# Designing a minibinder for a KTSC domain-containing protein

The target is a KTSC domain-containing protein from Enterobacterales.

Target sequence: MLFQDVTSSKIKTIGYYPSEKILEIVFIASGTYQYVGVSAKTHKAFLEAKSKGRFFDGVIKDKYLCRKIG

Starting minibinder, 83 residues: MKKLKKLLKKLIKYFNKLQRKYEKQNGKYDLDSPEGKKLWKLLANFDEMDEEEIIEAINLMINLIKKLKKKLKKGKKKKKKQQ

Predicted structure:
Amino acid sequence: MLFQDVTSSKIKTIGYYPSEKILEIVFIASGTYQYVGVSAKTHKAFLEAKSKGRFFDGVIKDKYLCRKIG
Amino acid sequence: MKKLKKLLKKLIKYFNKLQRKYEKQNGKYDLDSPEGKKLWKLLANFDEMDEEEIIEAINLMINLIKKLKKKLKKGKKKKKKQQ
């Protein structure tokens, strides 16, 4: 499990479970969500994005089955 | 194969929108049902799914969408019946 605090107005932390292909996002206001089927390549691109919020909205949101865990 | 994967992607998009609508009004939507757990496991390997797995995921998605739409419909009926 790899967790990184990030600089974003919406996102506090991004984590990734490589074996399960689970992307985990701690949102500042909304809680914690998991997204399944996210490749390691997509996770790396997310961490490298200049705007984590824009990347989430364009690449992650609505493209992966998700669940709220906290 | 491509056509089925496109359908599955569309169903995921639609379900996520319904899920957000549900959670905005009702809190956490739980995928702990047998269908939800099975779907989660299948989708972990989306890029490597064979045709049978894609069809199975589509069927599970359709069932979960139907259940979630019923839950949303019950919430609307309660709001409309105010006195």
């Amino acid at each position: 499990m790899l967790f990184q605090d990030v600089t974003s107005s919406k996102i506090k932390t991004i984590g990734y479970y490589p074996s399960e292909k689970i992307l985990e996002i701690v949102f500042i206001a909304s809680g914690t969500y998991q997204y399944v089927g996210v490749s390691a390549k997509t996770h790396k691109a997310f961490l490298e994005a200049k705007s984590k919020g824009r990347f989430f909205d364009g690449v992650i949101k609505d493209k992966y089955l998700c669940r709220k865990i906290g | 194969m491509k056509k089925l994967k496109k359908l599955l992607k569309k169903l995921i998009k639609y379900f996520n929108k319904l899920q957000r609508k549900y959670e905005k009004q009702n809190g956490k939507y739980d995928l702990d049902s047998p269908e939800g757990k099975k779907l989660w496991k299948l989708l972990a390997n989306f890029d490597e799914m064979d045709e049978e797995e894609i069809i199975e995921a589509i069927n599970l998605m359709i069932n979960l969408i139907k259940k979630l739409k019923k839950k949303l419909k019950k919430g609307k009926k309660k709001k409309k019946k105010q006195q």

All structures here are computed, and every verdict on binding comes from a predicted interface, not a measurement.

## The first helix and the target's strands

We begin with Gln19Asn, Arg20Ile, Leu43Pro and Ala44Leu, which together are predicted to be strongly deleterious. The binder moves, losing Gln19's hydrogen bond to the backbone of target Cys66 and Arg20's salt bridge to target Asp62. Proline, a poor fit for helices, gives up the contact with target Leu65.

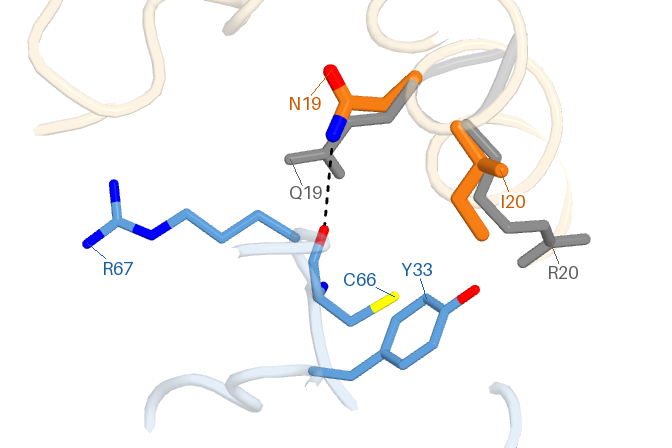
Arg20Ile and Gln19Asn near target Tyr33, Cys66 and Arg67, with old side chains gray, new ones orange and target residues blue. Throughout, dashed lines are the polar contacts of just the one model drawn; the description keeps to bonds found in a majority of the models.

With Glu23Asp, Leu31Val and Leu39Met, the modelled interface deteriorates. Both binder leucines rest against target Leu65, whereas valine turns to target Arg67 and methionine only grazes Leu65. Thinner cover over that hydrophobic side chain may be the cost, along with the loss of binder Arg20's salt bridge.

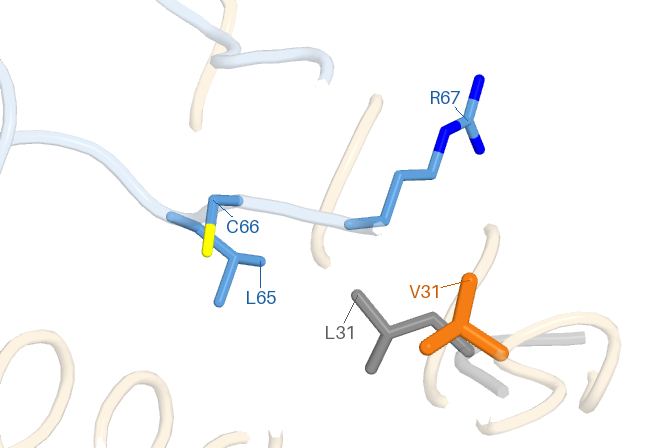
Leu31Val beside target Leu65, Cys66 and Arg67.

Next come Ile12Asp, Lys13Arg and Trp40Val, a combination heavily disfavored by the calculation. No reliable binding arrangement emerges. In the starting design, the binder's Trp40 spreads across target Ile22, Gln34, Val36, Leu65, Cys66 and Arg67, a surface valine is probably too small to span. Aspartate also puts a charge where Ile12 meets target Tyr64.

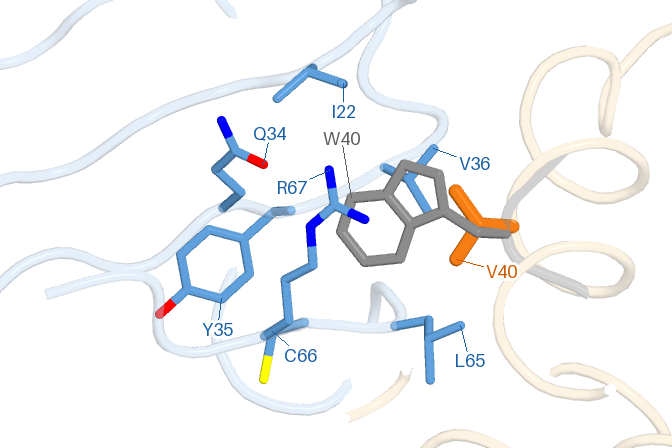
Trp40Val with target Ile22, Val36 and Leu65 through Arg67.

## Around the target's Lys61–Leu65 loop

Asn16Lys, Lys17Glu, Arg20Glu and Leu43Arg are predicted to be very harmful. This variant cannot be placed with confidence either. It removes the asparagine that hydrogen-bonds to target Tyr64's backbone, reverses the charge facing target Asp62, and introduces a charge beside target Leu65. Any of these could matter.

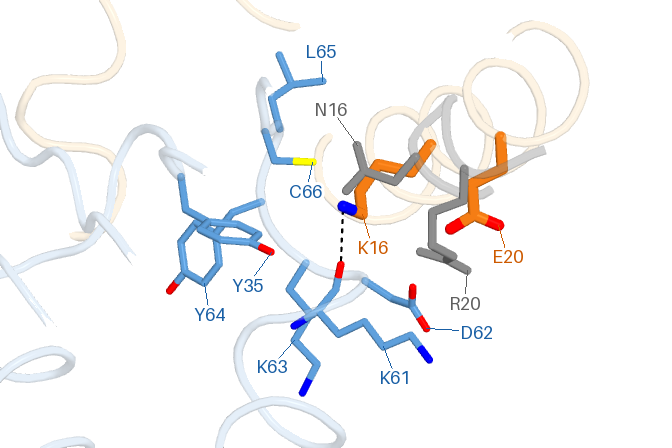
Asn16Lys and Arg20Glu along target Lys61 through Cys66.

Now take Leu43Met, Phe46Tyr and Gly75Gln. The modelled interface improves, and this becomes the best design so far. Flexible methionine keeps the contact with target Leu65, while Tyr46, in a binder loop, reaches target Tyr64, which phenylalanine does not steadily do. Gln75 stays clear of the target. Binder Asn16 and Glu23 add hydrogen bonds to target Cys66 and Tyr33, respectively, so the credit may be shared.

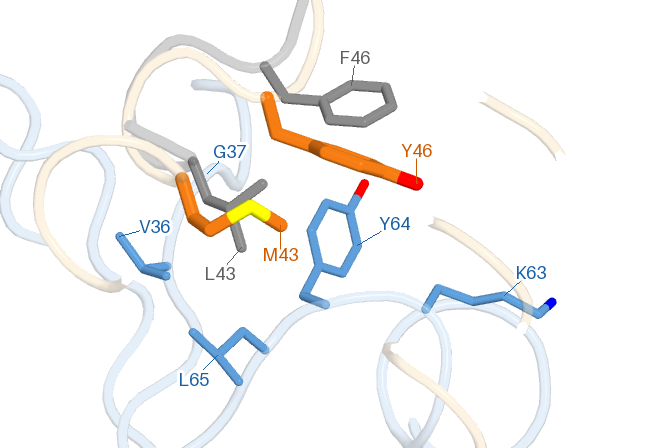
Leu43Met and Phe46Tyr near target Val36, Tyr64 and Leu65.

Building on that design, Ile12Tyr, Leu31Trp, Leu39Tyr and Trp40Tyr are predicted to be markedly deleterious. All four new rings touch target Leu65, but Tyr40 covers less than tryptophan, leaving target Ile22, Gln34 and Cys66. The binder resettles, and its Asn16 loses its bonds to the target backbone. Crowding is a plausible explanation.

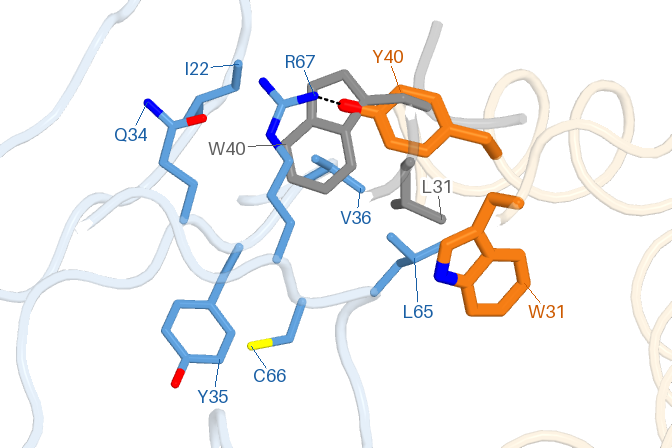
Trp40Tyr and Leu31Trp around target Ile22, Val36, Leu65 and Arg67.

The calculation strongly disfavors the next variant, Lys13Arg, Leu31Arg, Asp47Tyr and Met61Val. It yields no dependable complex. Binder Lys13 lies against target Asp62 and the other three original residues only brush the target, so the old contacts explain little. Arg31 might be repelled by nearby target Arg67.

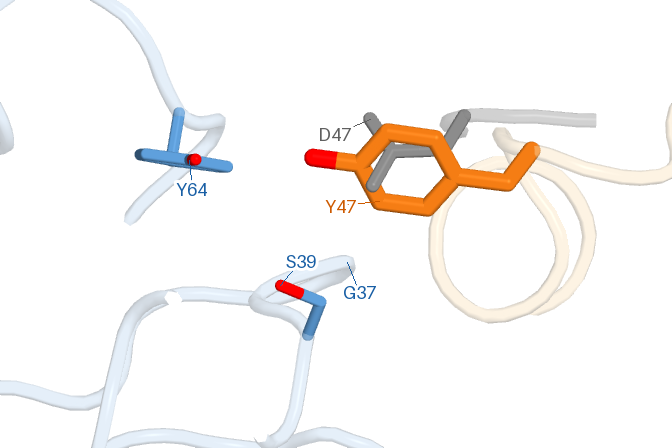
Asp47Tyr near target Gly37, Ser39 and Tyr64.

Gln19Met, Glu23Asp, Leu39Phe and Met43Ile are predicted to be harmful. Methionine cannot reproduce Gln19's hydrogen bond, and Ile43 moves from target Leu65 to Tyr64, though Phe39 stays on Leu65. Asp23 pairs with target Arg67, but the repositioned binder loses Arg20's salt bridge and part of Trp40's footprint, which apparently outweighs the gain.

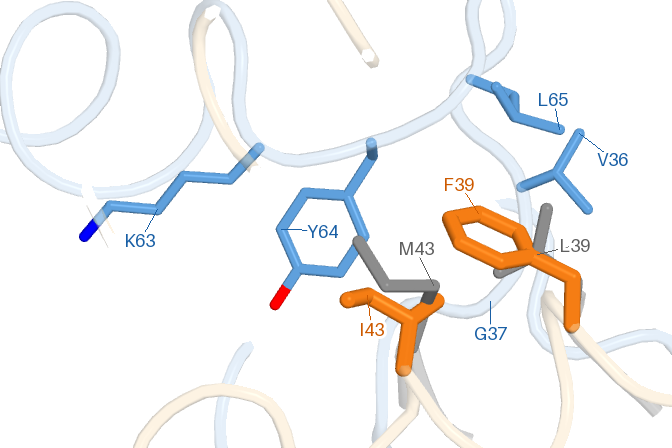
Met43Ile and Leu39Phe near target Val36, Tyr64 and Leu65.

## Target Leu65 and the strand that follows

Gly27Ala, Leu31Met, Gly36Ala and Leu72Ile are predicted to be beneficial, and all four carry into the best design so far. Only Met31 steadily touches the target: its longer side chain lies across Leu65 and Arg67, which leucine only skims in the previous best. Ala36 may stabilize the binder's second helix. Binder Glu23 also trades its bond to target Tyr33 for a salt bridge with target Lys68.

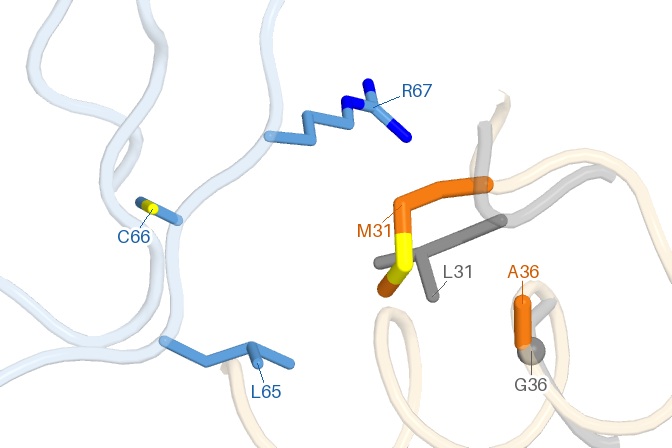
Leu31Met and Gly36Ala near target Leu65, Cys66 and Arg67.

With Asn16Met, Arg20Lys and Leu39Lys, the modelled interface deteriorates sharply. The binder's placement becomes uncertain. In the best design so far, Asn16 hydrogen-bonds to the backbone of target Lys61, Tyr64 and Cys66, work that methionine's side chain cannot do. Lys39 also brings a charge to the nonpolar patch around target Leu65.

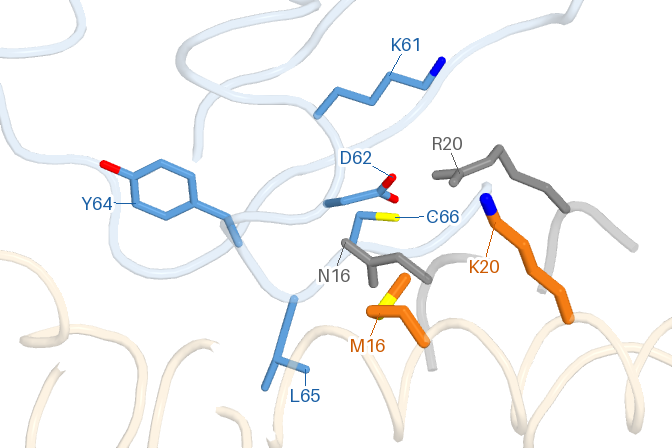
Asn16Met and Arg20Lys facing target Lys61, Asp62, Tyr64 and Cys66.

Gln19Leu, Arg20His and Met43Arg come next and are predicted to be highly deleterious. Leucine forfeits the hydrogen bond to target Cys66, and histidine the salt bridge to target Asp62. Arg43 bonds to target Lys63's backbone but abandons Leu65 as the binder shifts. A new polar contact seems poor compensation for these losses.

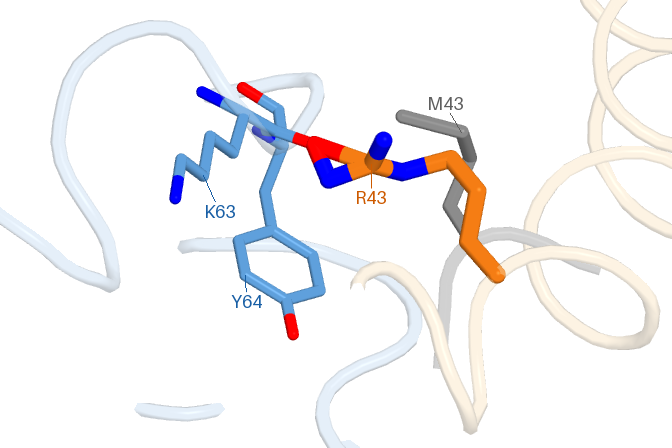
Met43Arg beside target Lys63 and Tyr64.

What about Lys13Leu, Phe15Trp, Gln19Trp and Met31Phe? The calculation disfavors them by a wide margin. Leu13 and Trp15 keep their predecessors' partners, and Trp19 even retains the bond to target Cys66 while touching target Tyr33, Arg67 and Lys68. Phe31 does leave target Leu65, and binder Asn16 loses its bond to target Lys61, but the contacts hardly explain so large a drop.

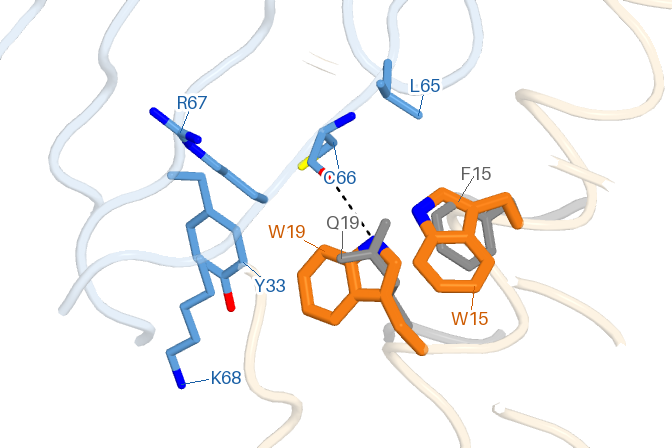
Gln19Trp and Phe15Trp along target Tyr33 and Leu65 through Lys68.

## The rim and the center of the interface

Leu7Lys, Tyr14Glu, Lys28His and Glu53Gln are predicted to be helpful, making this the best design so far. None of the original residues holds a steady target contact, and only His28 gains one, against target Lys68. A mostly neutral ring may suit that positive neighbor better than another lysine. The other three mutations could act through the binder's own fold.

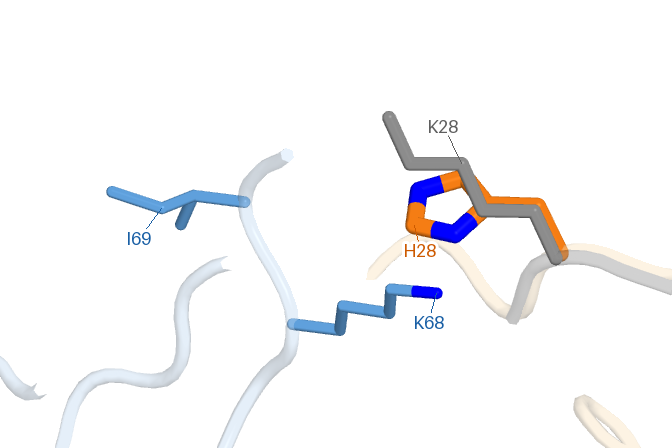
Lys28His next to target Lys68 and Ile69.

From there, Ile12Met, Asn16Asp, Lys17Leu and Arg20Ile are predicted to do severe harm. The model finds no convincing way to dock the variant. Aspartate resembles asparagine in shape but lacks the amide that donates hydrogen bonds to backbone carbonyls. Isoleucine, meanwhile, cannot replace Arg20's charge pairing with target Asp62.

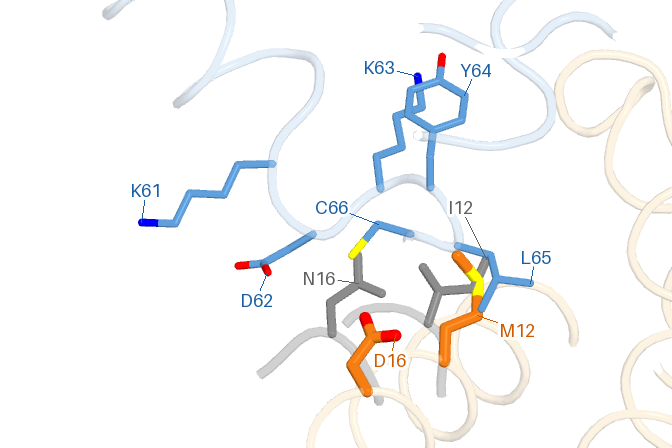
Asn16Asp and Ile12Met along target Lys61 through Cys66.

Gln19Leu, Leu39Ile, Trp40Phe and Met43Leu make the modelled interface deteriorate greatly. Ile39 and Leu43 still meet target Leu65, but phenylalanine misses target Ile22, Gln34 and Tyr35, all of which tryptophan reaches. Leu19 touches target Cys66 without the hydrogen bond, and binder Tyr46 leaves target Tyr64. Hydrophobic character alone appears insufficient.

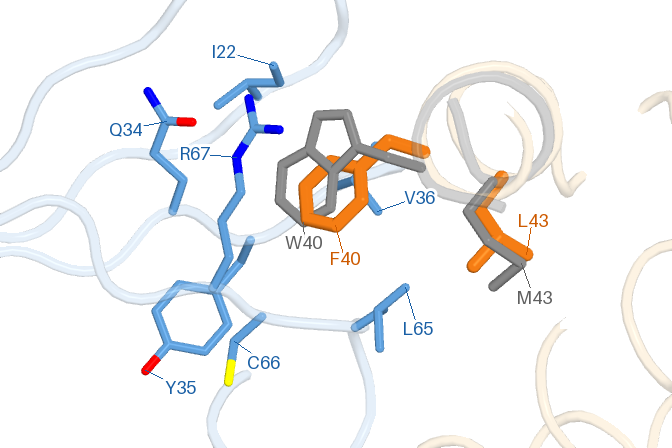
Trp40Phe and Met43Leu with target Ile22, Gln34 through Val36, and Leu65.

Phe15Tyr, Arg20Lys, Met43Leu and Asp47Asn are strongly disfavored by the calculation. Tyr15 and Leu43 maintain contact with target Leu65, and Asn47 has no steady partner. Lys20 keeps the positive charge yet loses the salt bridge to target Asp62, suggesting that arginine's reach or shape matters. Binder Glu23's salt bridge disappears too.

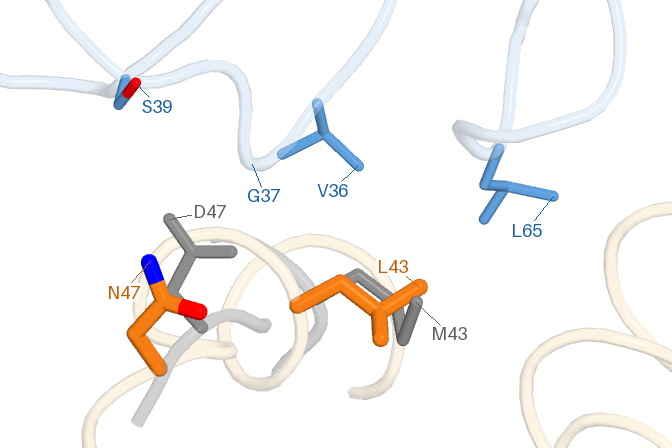
Met43Leu and Asp47Asn near target Val36, Gly37, Ser39 and Leu65.

Phe15Trp, Gln19Lys, Arg20His and Ala44Leu are predicted to be very deleterious. Trp15 only grazes target Leu65, while Lys19 and His20 lose the polar links to target Cys66 and Asp62. Leu44 reaches target Ile22, but binder Trp40 loses that same contact, so the larger side chain may simply displace its neighbor.

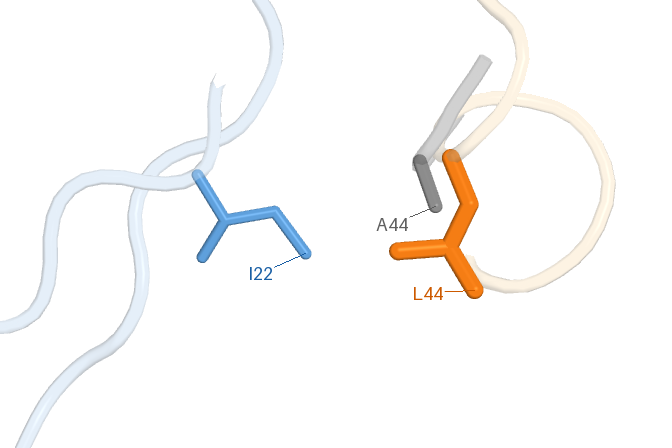
Ala44Leu beside target Ile22.

## What the target wants from a binder

The best design overall carries Leu43Met, Phe46Tyr and Gly75Gln; Gly27Ala, Leu31Met, Gly36Ala and Leu72Ile; and Leu7Lys, Tyr14Glu, Lys28His and Glu53Gln. Its interface is confidently modelled and predicted to be far better than the starting one.

Final sequence: MKKLKKKLKKLIKEFNKLQRKYEKQNAHYDMDSPEAKKLWKLMANYDEMDEEQIIEAINLMINLIKKLKKKIKKQKKKKKKQQ

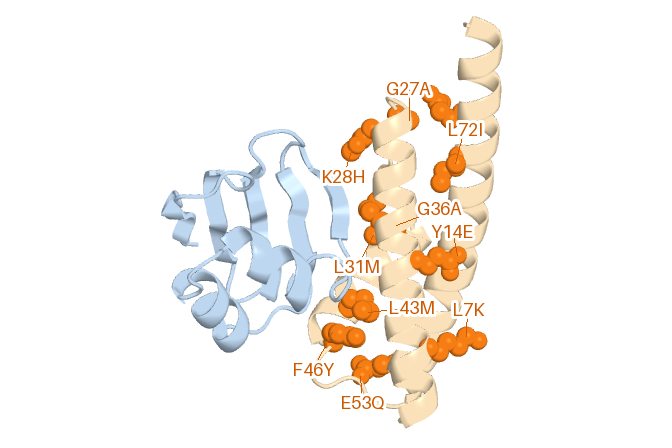
The whole final complex, with the target pale blue, the binder pale orange and side chains that differ from the start as orange spheres.

Because the mutations come in groups, the lessons for single positions are inferences. The predictions favor a hydrophobic collar around target Leu65, made of binder Phe15, Met31, Leu39 and Met43, with the broad ring of Trp40 extending across the target's strands. Binder Ile12 and Tyr46 offer nonpolar and aromatic surfaces to target Tyr64.

Beside this core, they favor precise polar contacts: the amides of binder Asn16 and Gln19 for the target's backbone, binder Arg20 for target Asp62, and binder Glu23, with His28 alongside, for target Lys68.

The predictions argue against shrinking Trp40, putting charges or several bulky rings around target Leu65, and replacing binder Asn16, Gln19 or Arg20, even with close relatives. Every favored variant keeps those three residues and Trp40, and refines the contacts around them.